# Reading the interface between a minibinder and a GatB/YqeY domain

The target, a bacterial GatB/YqeY domain-containing protein: MTREMDTMTIRERIQEAIKEATKARDHARLETLRMAKGALLLKEKEKAKGLGISDAESVEVLRSEVRKRRQSLEIYEEHDRPNEVEGLKGEIAVLEEFLPKQLSEADLEDRVRAYLAEHPEMNHPGKLTGAMKKELGDAADGKMLNEVCKKVLA

The starting design, a 65-residue minibinder: NDFRRRLNRFQRLFLQLLKKLRKARRRARKKGSPRERRRIEKIIIKLLRVYQYFQRQFKRELYLQ

Predicted structure:
Amino acid sequence: MTREMDTMTIRERIQEAIKEATKARDHARLETLRMAKGALLLKEKEKAKGLGISDAESVEVLRSEVRKRRQSLEIYEEHDRPNEVEGLKGEIAVLEEFLPKQLSEADLEDRVRAYLAEHPEMNHPGKLTGAMKKELGDAADGKMLNEVCKKVLA
Amino acid sequence: NDFRRRLNRFQRLFLQLLKKLRKARRRARKKGSPRERRRIEKIIIKLLRVYQYFQRQFKRELYLQ
Repeated sequence: MTREMDTMTIRERIQEAIKEATKARDHARLETLRMAKGALLLKEKEKAKGLGISDAESVEVLRSEVRKRRQSLEIYEEHDRPNEVEGLKGEIAVLEEFLPKQLSEADLEDRVRAYLAEHPEMNHPGKLTGAMKKELGDAADGKMLNEVCKKVLA
Repeated sequence: NDFRRRLNRFQRLFLQLLKKLRKARRRARKKGSPRERRRIEKIIIKLLRVYQYFQRQFKRELYLQ
């Protein structure tokens, strides 16, 4: 490979993780990784021939897979199903390894204050939240970002 | 792809059914109908397991690599 590990696409990172999970005989992890790869392959088949999946598209697919699992997790929690809950938490953790880390509230506040210092005209919570969502993308939880923007402008 | 569209539609309808059943469970709890509540709970768990099975069908794509 002519690329450094730090420049690998999400799809490539998942394939490497499948190889390592196979060597380690980590069956639960391997099953989750195979489901993730399958989801990416199906998204790739929607595209014009010869186009690969972008990292942005991979993030979108994996977040959908996490969302479905969190919906199931909520129901199992309501019904006192601890084994199913633990299994789903494990699957979510594996999928999240490949997703951008979400910024903490403190990180968001720093980013919002820095942006506002350079763009003082963005002194309205709605405008600021929209601009920050555009800049930060999937790294920012939308509800948290909105609350931070309101806090900063207060 | 026709298969993927049907799968996505099935999943949406399945979640709608689960939502209705969760609502029915809450009503049975409010009425003090524990037999009905427990029966609905069993159905919810069975359906959730079926839903998870279809979420996992993508494993077949890995065997082509």

The site was mostly helical. It ran from the target's M35, L42 and E46, past S72, I75 and Y76, to H79 and the loop residue R81. The binder lay across it with two helices.

All structures here were modelled, and every verdict on binding is a prediction drawn from those models. Each candidate was compared with the template, the best design up to that point. Mutations always refer to the binder.

## The tail of helix 2 and the surface around I75

Candidate 1 made Y63A, removing a tyrosine that grazed the target's R34. Predicted affinity hardly moved, and the template stayed. The alanine rested against target R34 and K37, with a backbone hydrogen bond to K37, so the ring seemed dispensable.

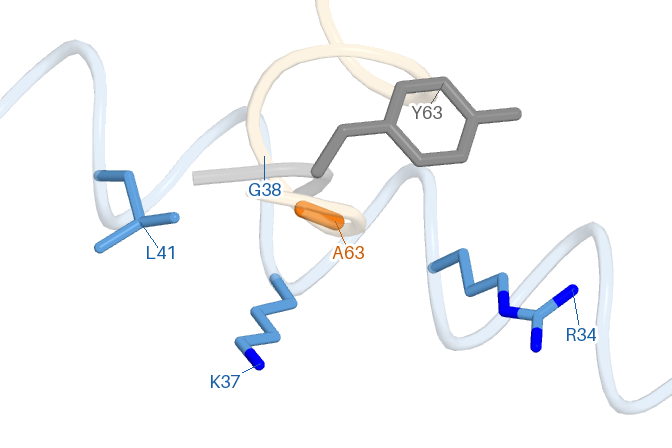
Y63A beside target R34, K37, G38 and L41, with the old side chain gray, the new one orange and the target's residues blue. In every panel, a dashed line is a polar contact in that particular model; the text follows the consensus of the predictions, so the two can differ.

Candidate 2 combined L18E and Y51H. The leucine had brushed target I75, and the tyrosine lay loosely over K68, Q71 and S72. The pair was predicted to weaken binding severely. No reliable bound arrangement emerged, leaving no contacts to show which mutation mattered.

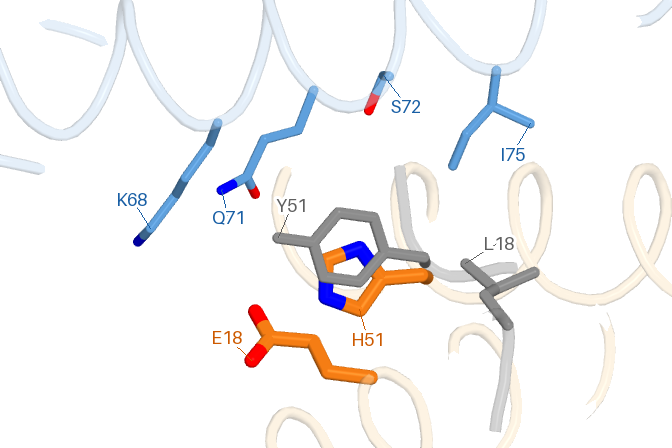
Y51H and L18E with target K68, Q71, S72 and I75.

Candidate 3, R22Q, replaced an arginine that formed salt bridges with target E74 and E78 and leaned on I75. It was a poorer predicted binder. Glutamine kept only a hydrogen bond to E78, suggesting that this acidic patch favors a long, positive side chain.

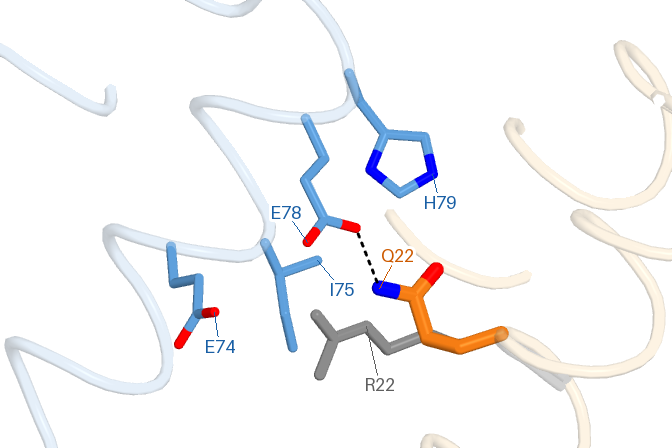
R22Q near target E74, I75, E78 and H79.

Candidate 4 tested Y51R at the tyrosine skimming target K68, Q71 and S72. Predicted affinity was far lower, and the model could not place the binder with confidence. Such light contacts do not explain the drop, though the ring may have supported the binder's own packing.

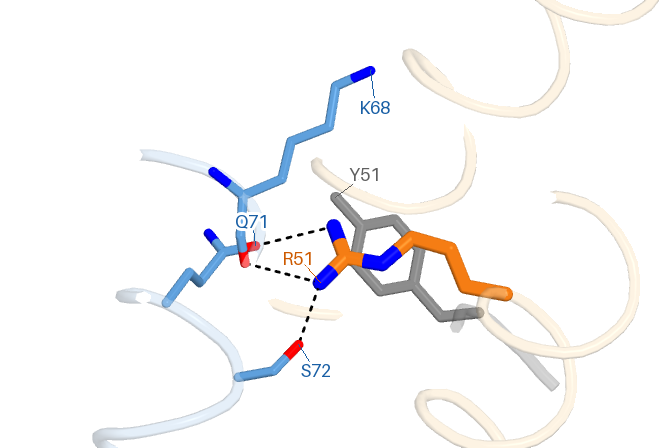
Y51R facing target K68, Q71 and S72.

## The G38 patch and the H79 corner

Candidate 5 carried I45L, L62M and Y63A. I45 had sat against target Y76, H79 and R81, while L62 only just reached G38 and Y63 grazed R34. The predicted effect was positive, and this became the template.

L45 kept the same partners, A63 repeated its earlier contacts, and M62 spread across target G38, L41, L42 and K45. Flexible methionine plausibly suited the shallow surface beside a glycine. Y63A alone had been neutral, but neither of the other mutations was tested separately.

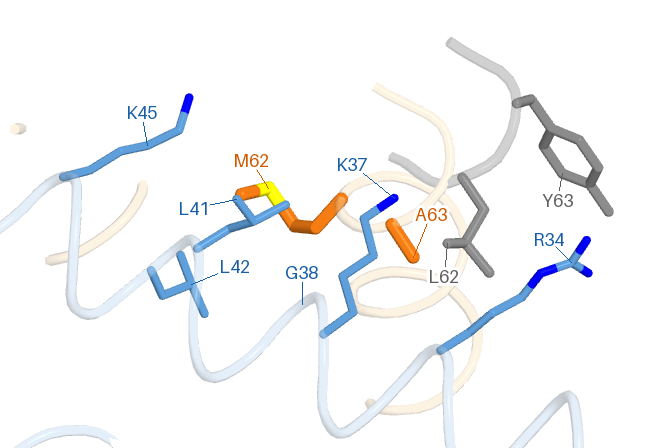
L62M and Y63A against target R34, K37, G38, L41, L42 and K45.

Candidate 6, R49M, removed a positive charge close to the target's R81. It was predicted to bind worse. Methionine settled against target Y76, but easing the apparent repulsion did not pay. The arginine paired with target E84 in the starting model, and losing that option may have been the cost.

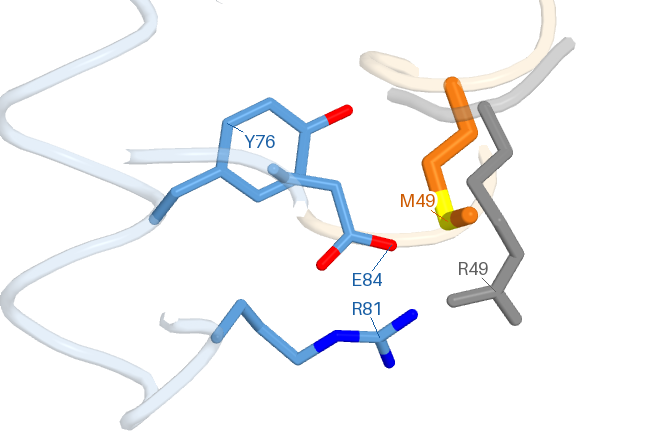
R49M among target Y76, R81 and E84.

Candidate 7 reversed a charge with R25E, where the arginine had made only glancing contact with target E78 and H79. Predicted affinity was higher, so the mutation joined the template. Glutamate lay against H79 and hydrogen-bonded to it, although A63 lost its backbone bond to target K37. A carboxylate is a good acceptor for a histidine NH, which probably explains the gain.

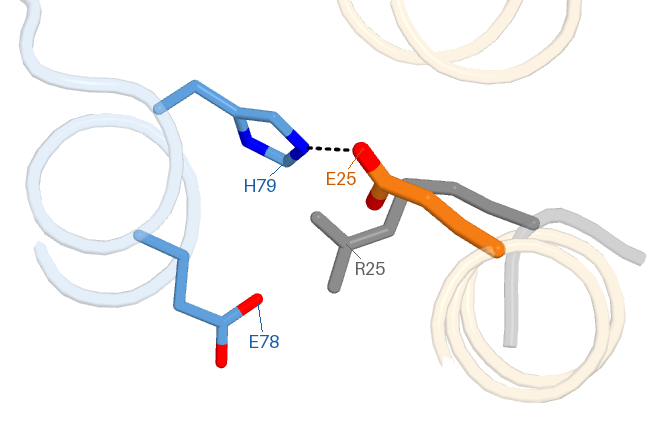
R25E next to target E78 and H79.

Candidate 8 paired R4K with E41Y. R4 had a salt bridge to target E46, and E41 rested on H79. Together they were predicted to weaken binding. Both new residues kept those contacts, but the binder's L45 lost touch with H79. The tyrosine may have crowded that corner, though the two mutations were not separated.

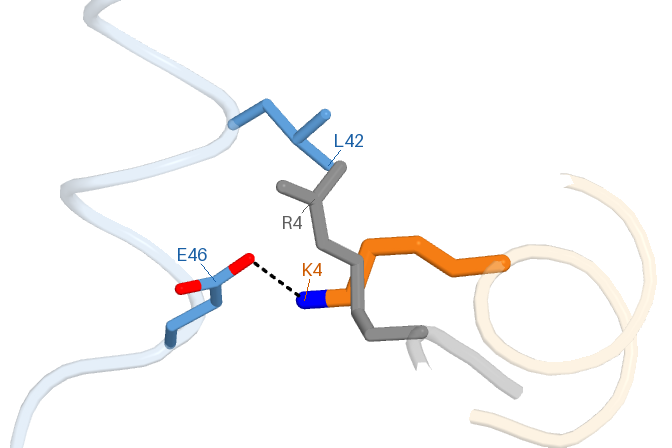
R4K with target L42 and E46.

## Around M35 and across to Y76

Candidate 9 was K59H. The lysine had lain across target M35, G38 and A39, forming a salt bridge with E65 while sitting near the like-charged K68. Predicted binding was essentially unchanged, and the template stood. Histidine kept the M35, G38 and A39 contacts without the salt bridge, hinting that packing mattered more than charge here.

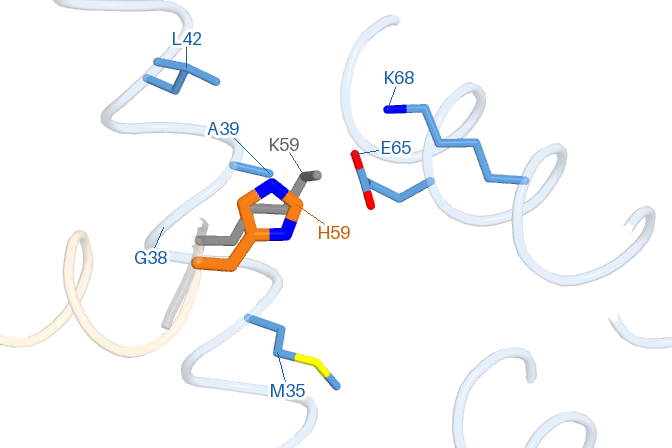
K59H over target M35, G38, A39, L42, E65 and K68.

Candidate 10 brought together E41L, K59Q and R60Y. The old residues had touched target H79, the M35 patch and E31, respectively, the last through a salt bridge. This was a much poorer predicted binder.

L41 still met target H79, but the binder's E25 and I44 no longer did. Q59 kept M35 and hydrogen-bonded to E65, while Y60 traded E31 for R34. The losses at H79 and E31 are both plausible causes.

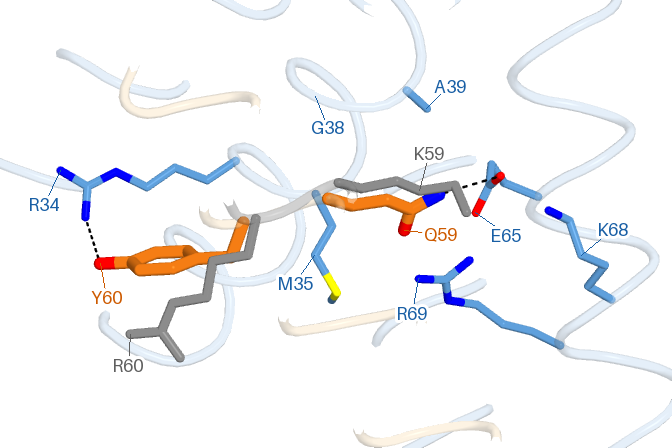
K59Q and R60Y near target R34, M35, G38, A39, E65, K68 and R69.

Candidate 11, L15I, altered a leucine at the fringe of target Q71. The predicted effect was negligible, and the mutation was not kept. Isoleucine made the same faint contact, as might be expected of a conservative swap at the edge.

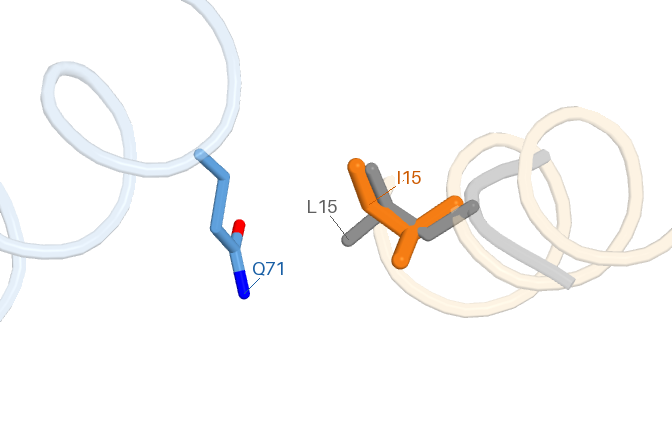
L15I beside target Q71.

Candidate 12 combined L48S and Q52F. L48 had nestled against target S72, I75 and Y76, and Q52 had hydrogen-bonded to Y76. Predicted affinity was sharply lower. Serine scarcely reached I75 and Y76, while phenylalanine turned to R69, L88 and E91. The new packing apparently could not replace the hold on Y76.

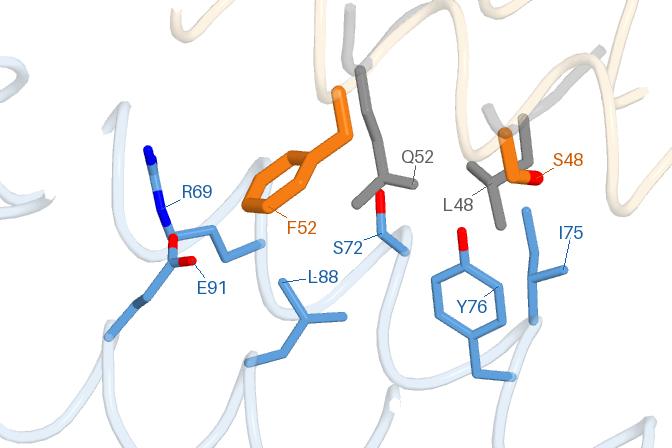
Q52F and L48S with target R69, S72, I75, Y76, L88 and E91.

Candidate 13 made R4E, L18Q and L48M. These changed the partner of target E46, a light contact with I75, and the leucine on S72, I75 and Y76. It was predicted to bind far worse. With no dependable model of the complex, the cause stayed unclear. Both candidates that made L18 polar fared badly, but each carried other mutations.

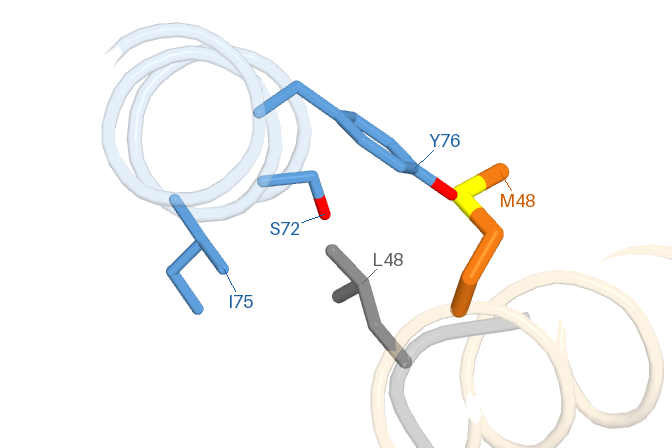
L48M with target S72, I75 and Y76.

## Position 59, position 48 and the interface margins

Candidate 14 joined Q11G and K59L. Q11 had brushed target K68, and K59 had spanned the M35 patch and E65. The pair was predicted to strengthen binding and became the template.

G11 made no lasting contact, L59 sat on target M35 and A39, and the binder's R4 and F58 picked up L42. Leucine plausibly suited this nonpolar patch while removing a positive charge near target K68, but its share cannot be separated from that of Q11G.

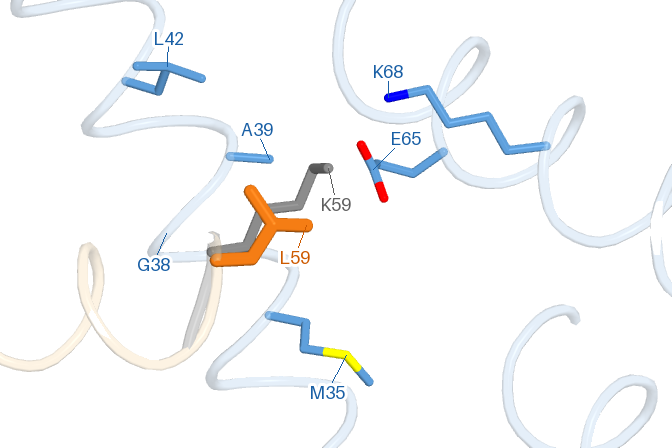
K59L over target M35, G38, A39, L42, E65 and K68.

Candidate 15, Y53A, trimmed a tyrosine that had no consistent contact with the target. Predicted affinity stayed about level, leaving the template in place. Alanine made no contact either, so the position probably contributed little.

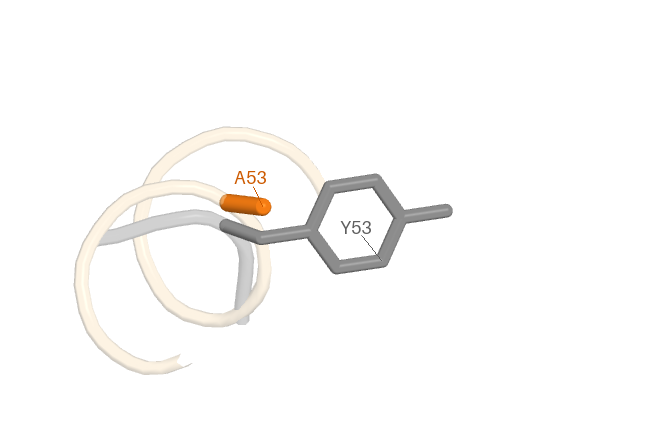
Y53A, with no target residue close enough to be drawn.

Candidate 16 tried L48F at the leucine seated on target S72, I75 and Y76. The predicted effect was strongly negative. Phenylalanine touched the same residues, but the binder's R22 lost its salt bridge to E74 and its contact with I75. The ring was probably too bulky to fit without disturbing its neighbors.

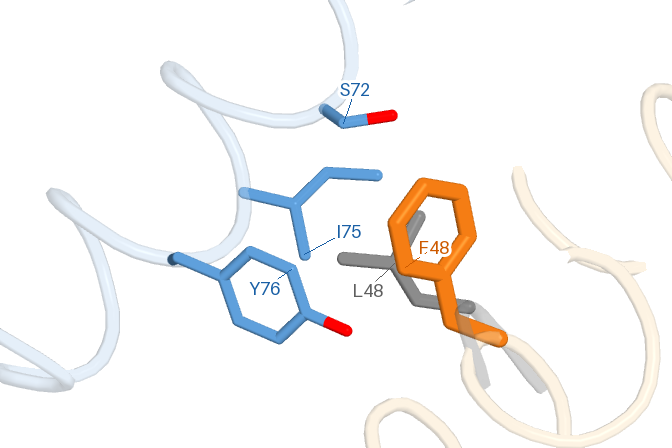
L48F against target S72, I75 and Y76.

Candidate 17 paired R4E with Q55H. R4 had lain on target L42 and formed a salt bridge with E46, while Q55 just reached K68. It was predicted to bind about as well as the template, which was retained. E4 kept its packing despite facing a like charge, and H55 met K68 and hydrogen-bonded to E65. Either the salt bridge mattered little or the histidine made up for it.

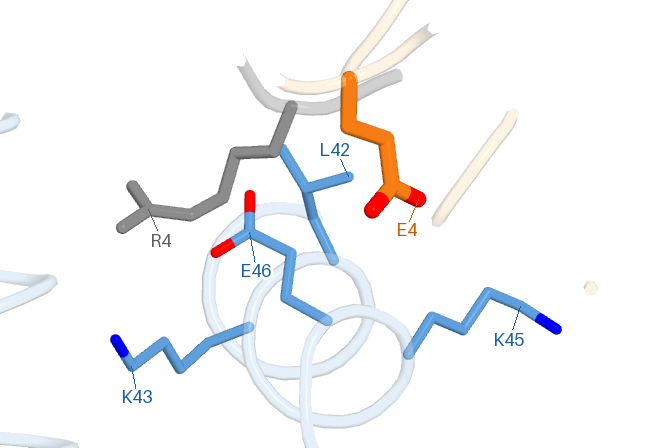
R4E near target L42, K43, K45 and E46.

## The whole interface

Candidate 14 was the best overall, carrying Q11G, R25E, I45L, K59L, L62M and Y63A. Its interface was modelled with confidence, and its predicted affinity was far higher than that of the starting design.

Its sequence: NDFRRRLNRFGRLFLQLLKKLRKAERRARKKGSPRERRRIEKIILKLLRVYQYFQRQFLREMALQ

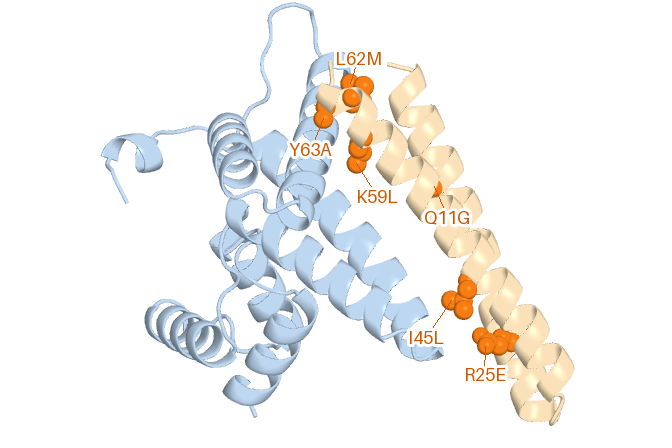
The final complex, with the target pale blue, the binder pale orange and side chains that differ from the start as orange spheres.

At the target's I75 and Y76, the predictions favor leucine at binder position 48, flanked by an aliphatic residue at 45 and a hydrogen-bonding glutamine at 52. Nearby, they favor arginine at 22 for target E74 and E78, glutamate at 25 for H79, and arginine at 49 within reach of E84. Along the target's M35 to L42 stretch, the best design used nonpolar side chains at 58, 59 and 62, though these were never tested alone in that form. Alanine sufficed at 53 and 63.

The predictions argue against an aromatic ring at 48, removing the charge at 22 or 49, and replacing Y51 with arginine. Making L18 polar, shrinking L48 and putting hydrophobic residues at 41 also look risky, although that evidence came only from combined mutations.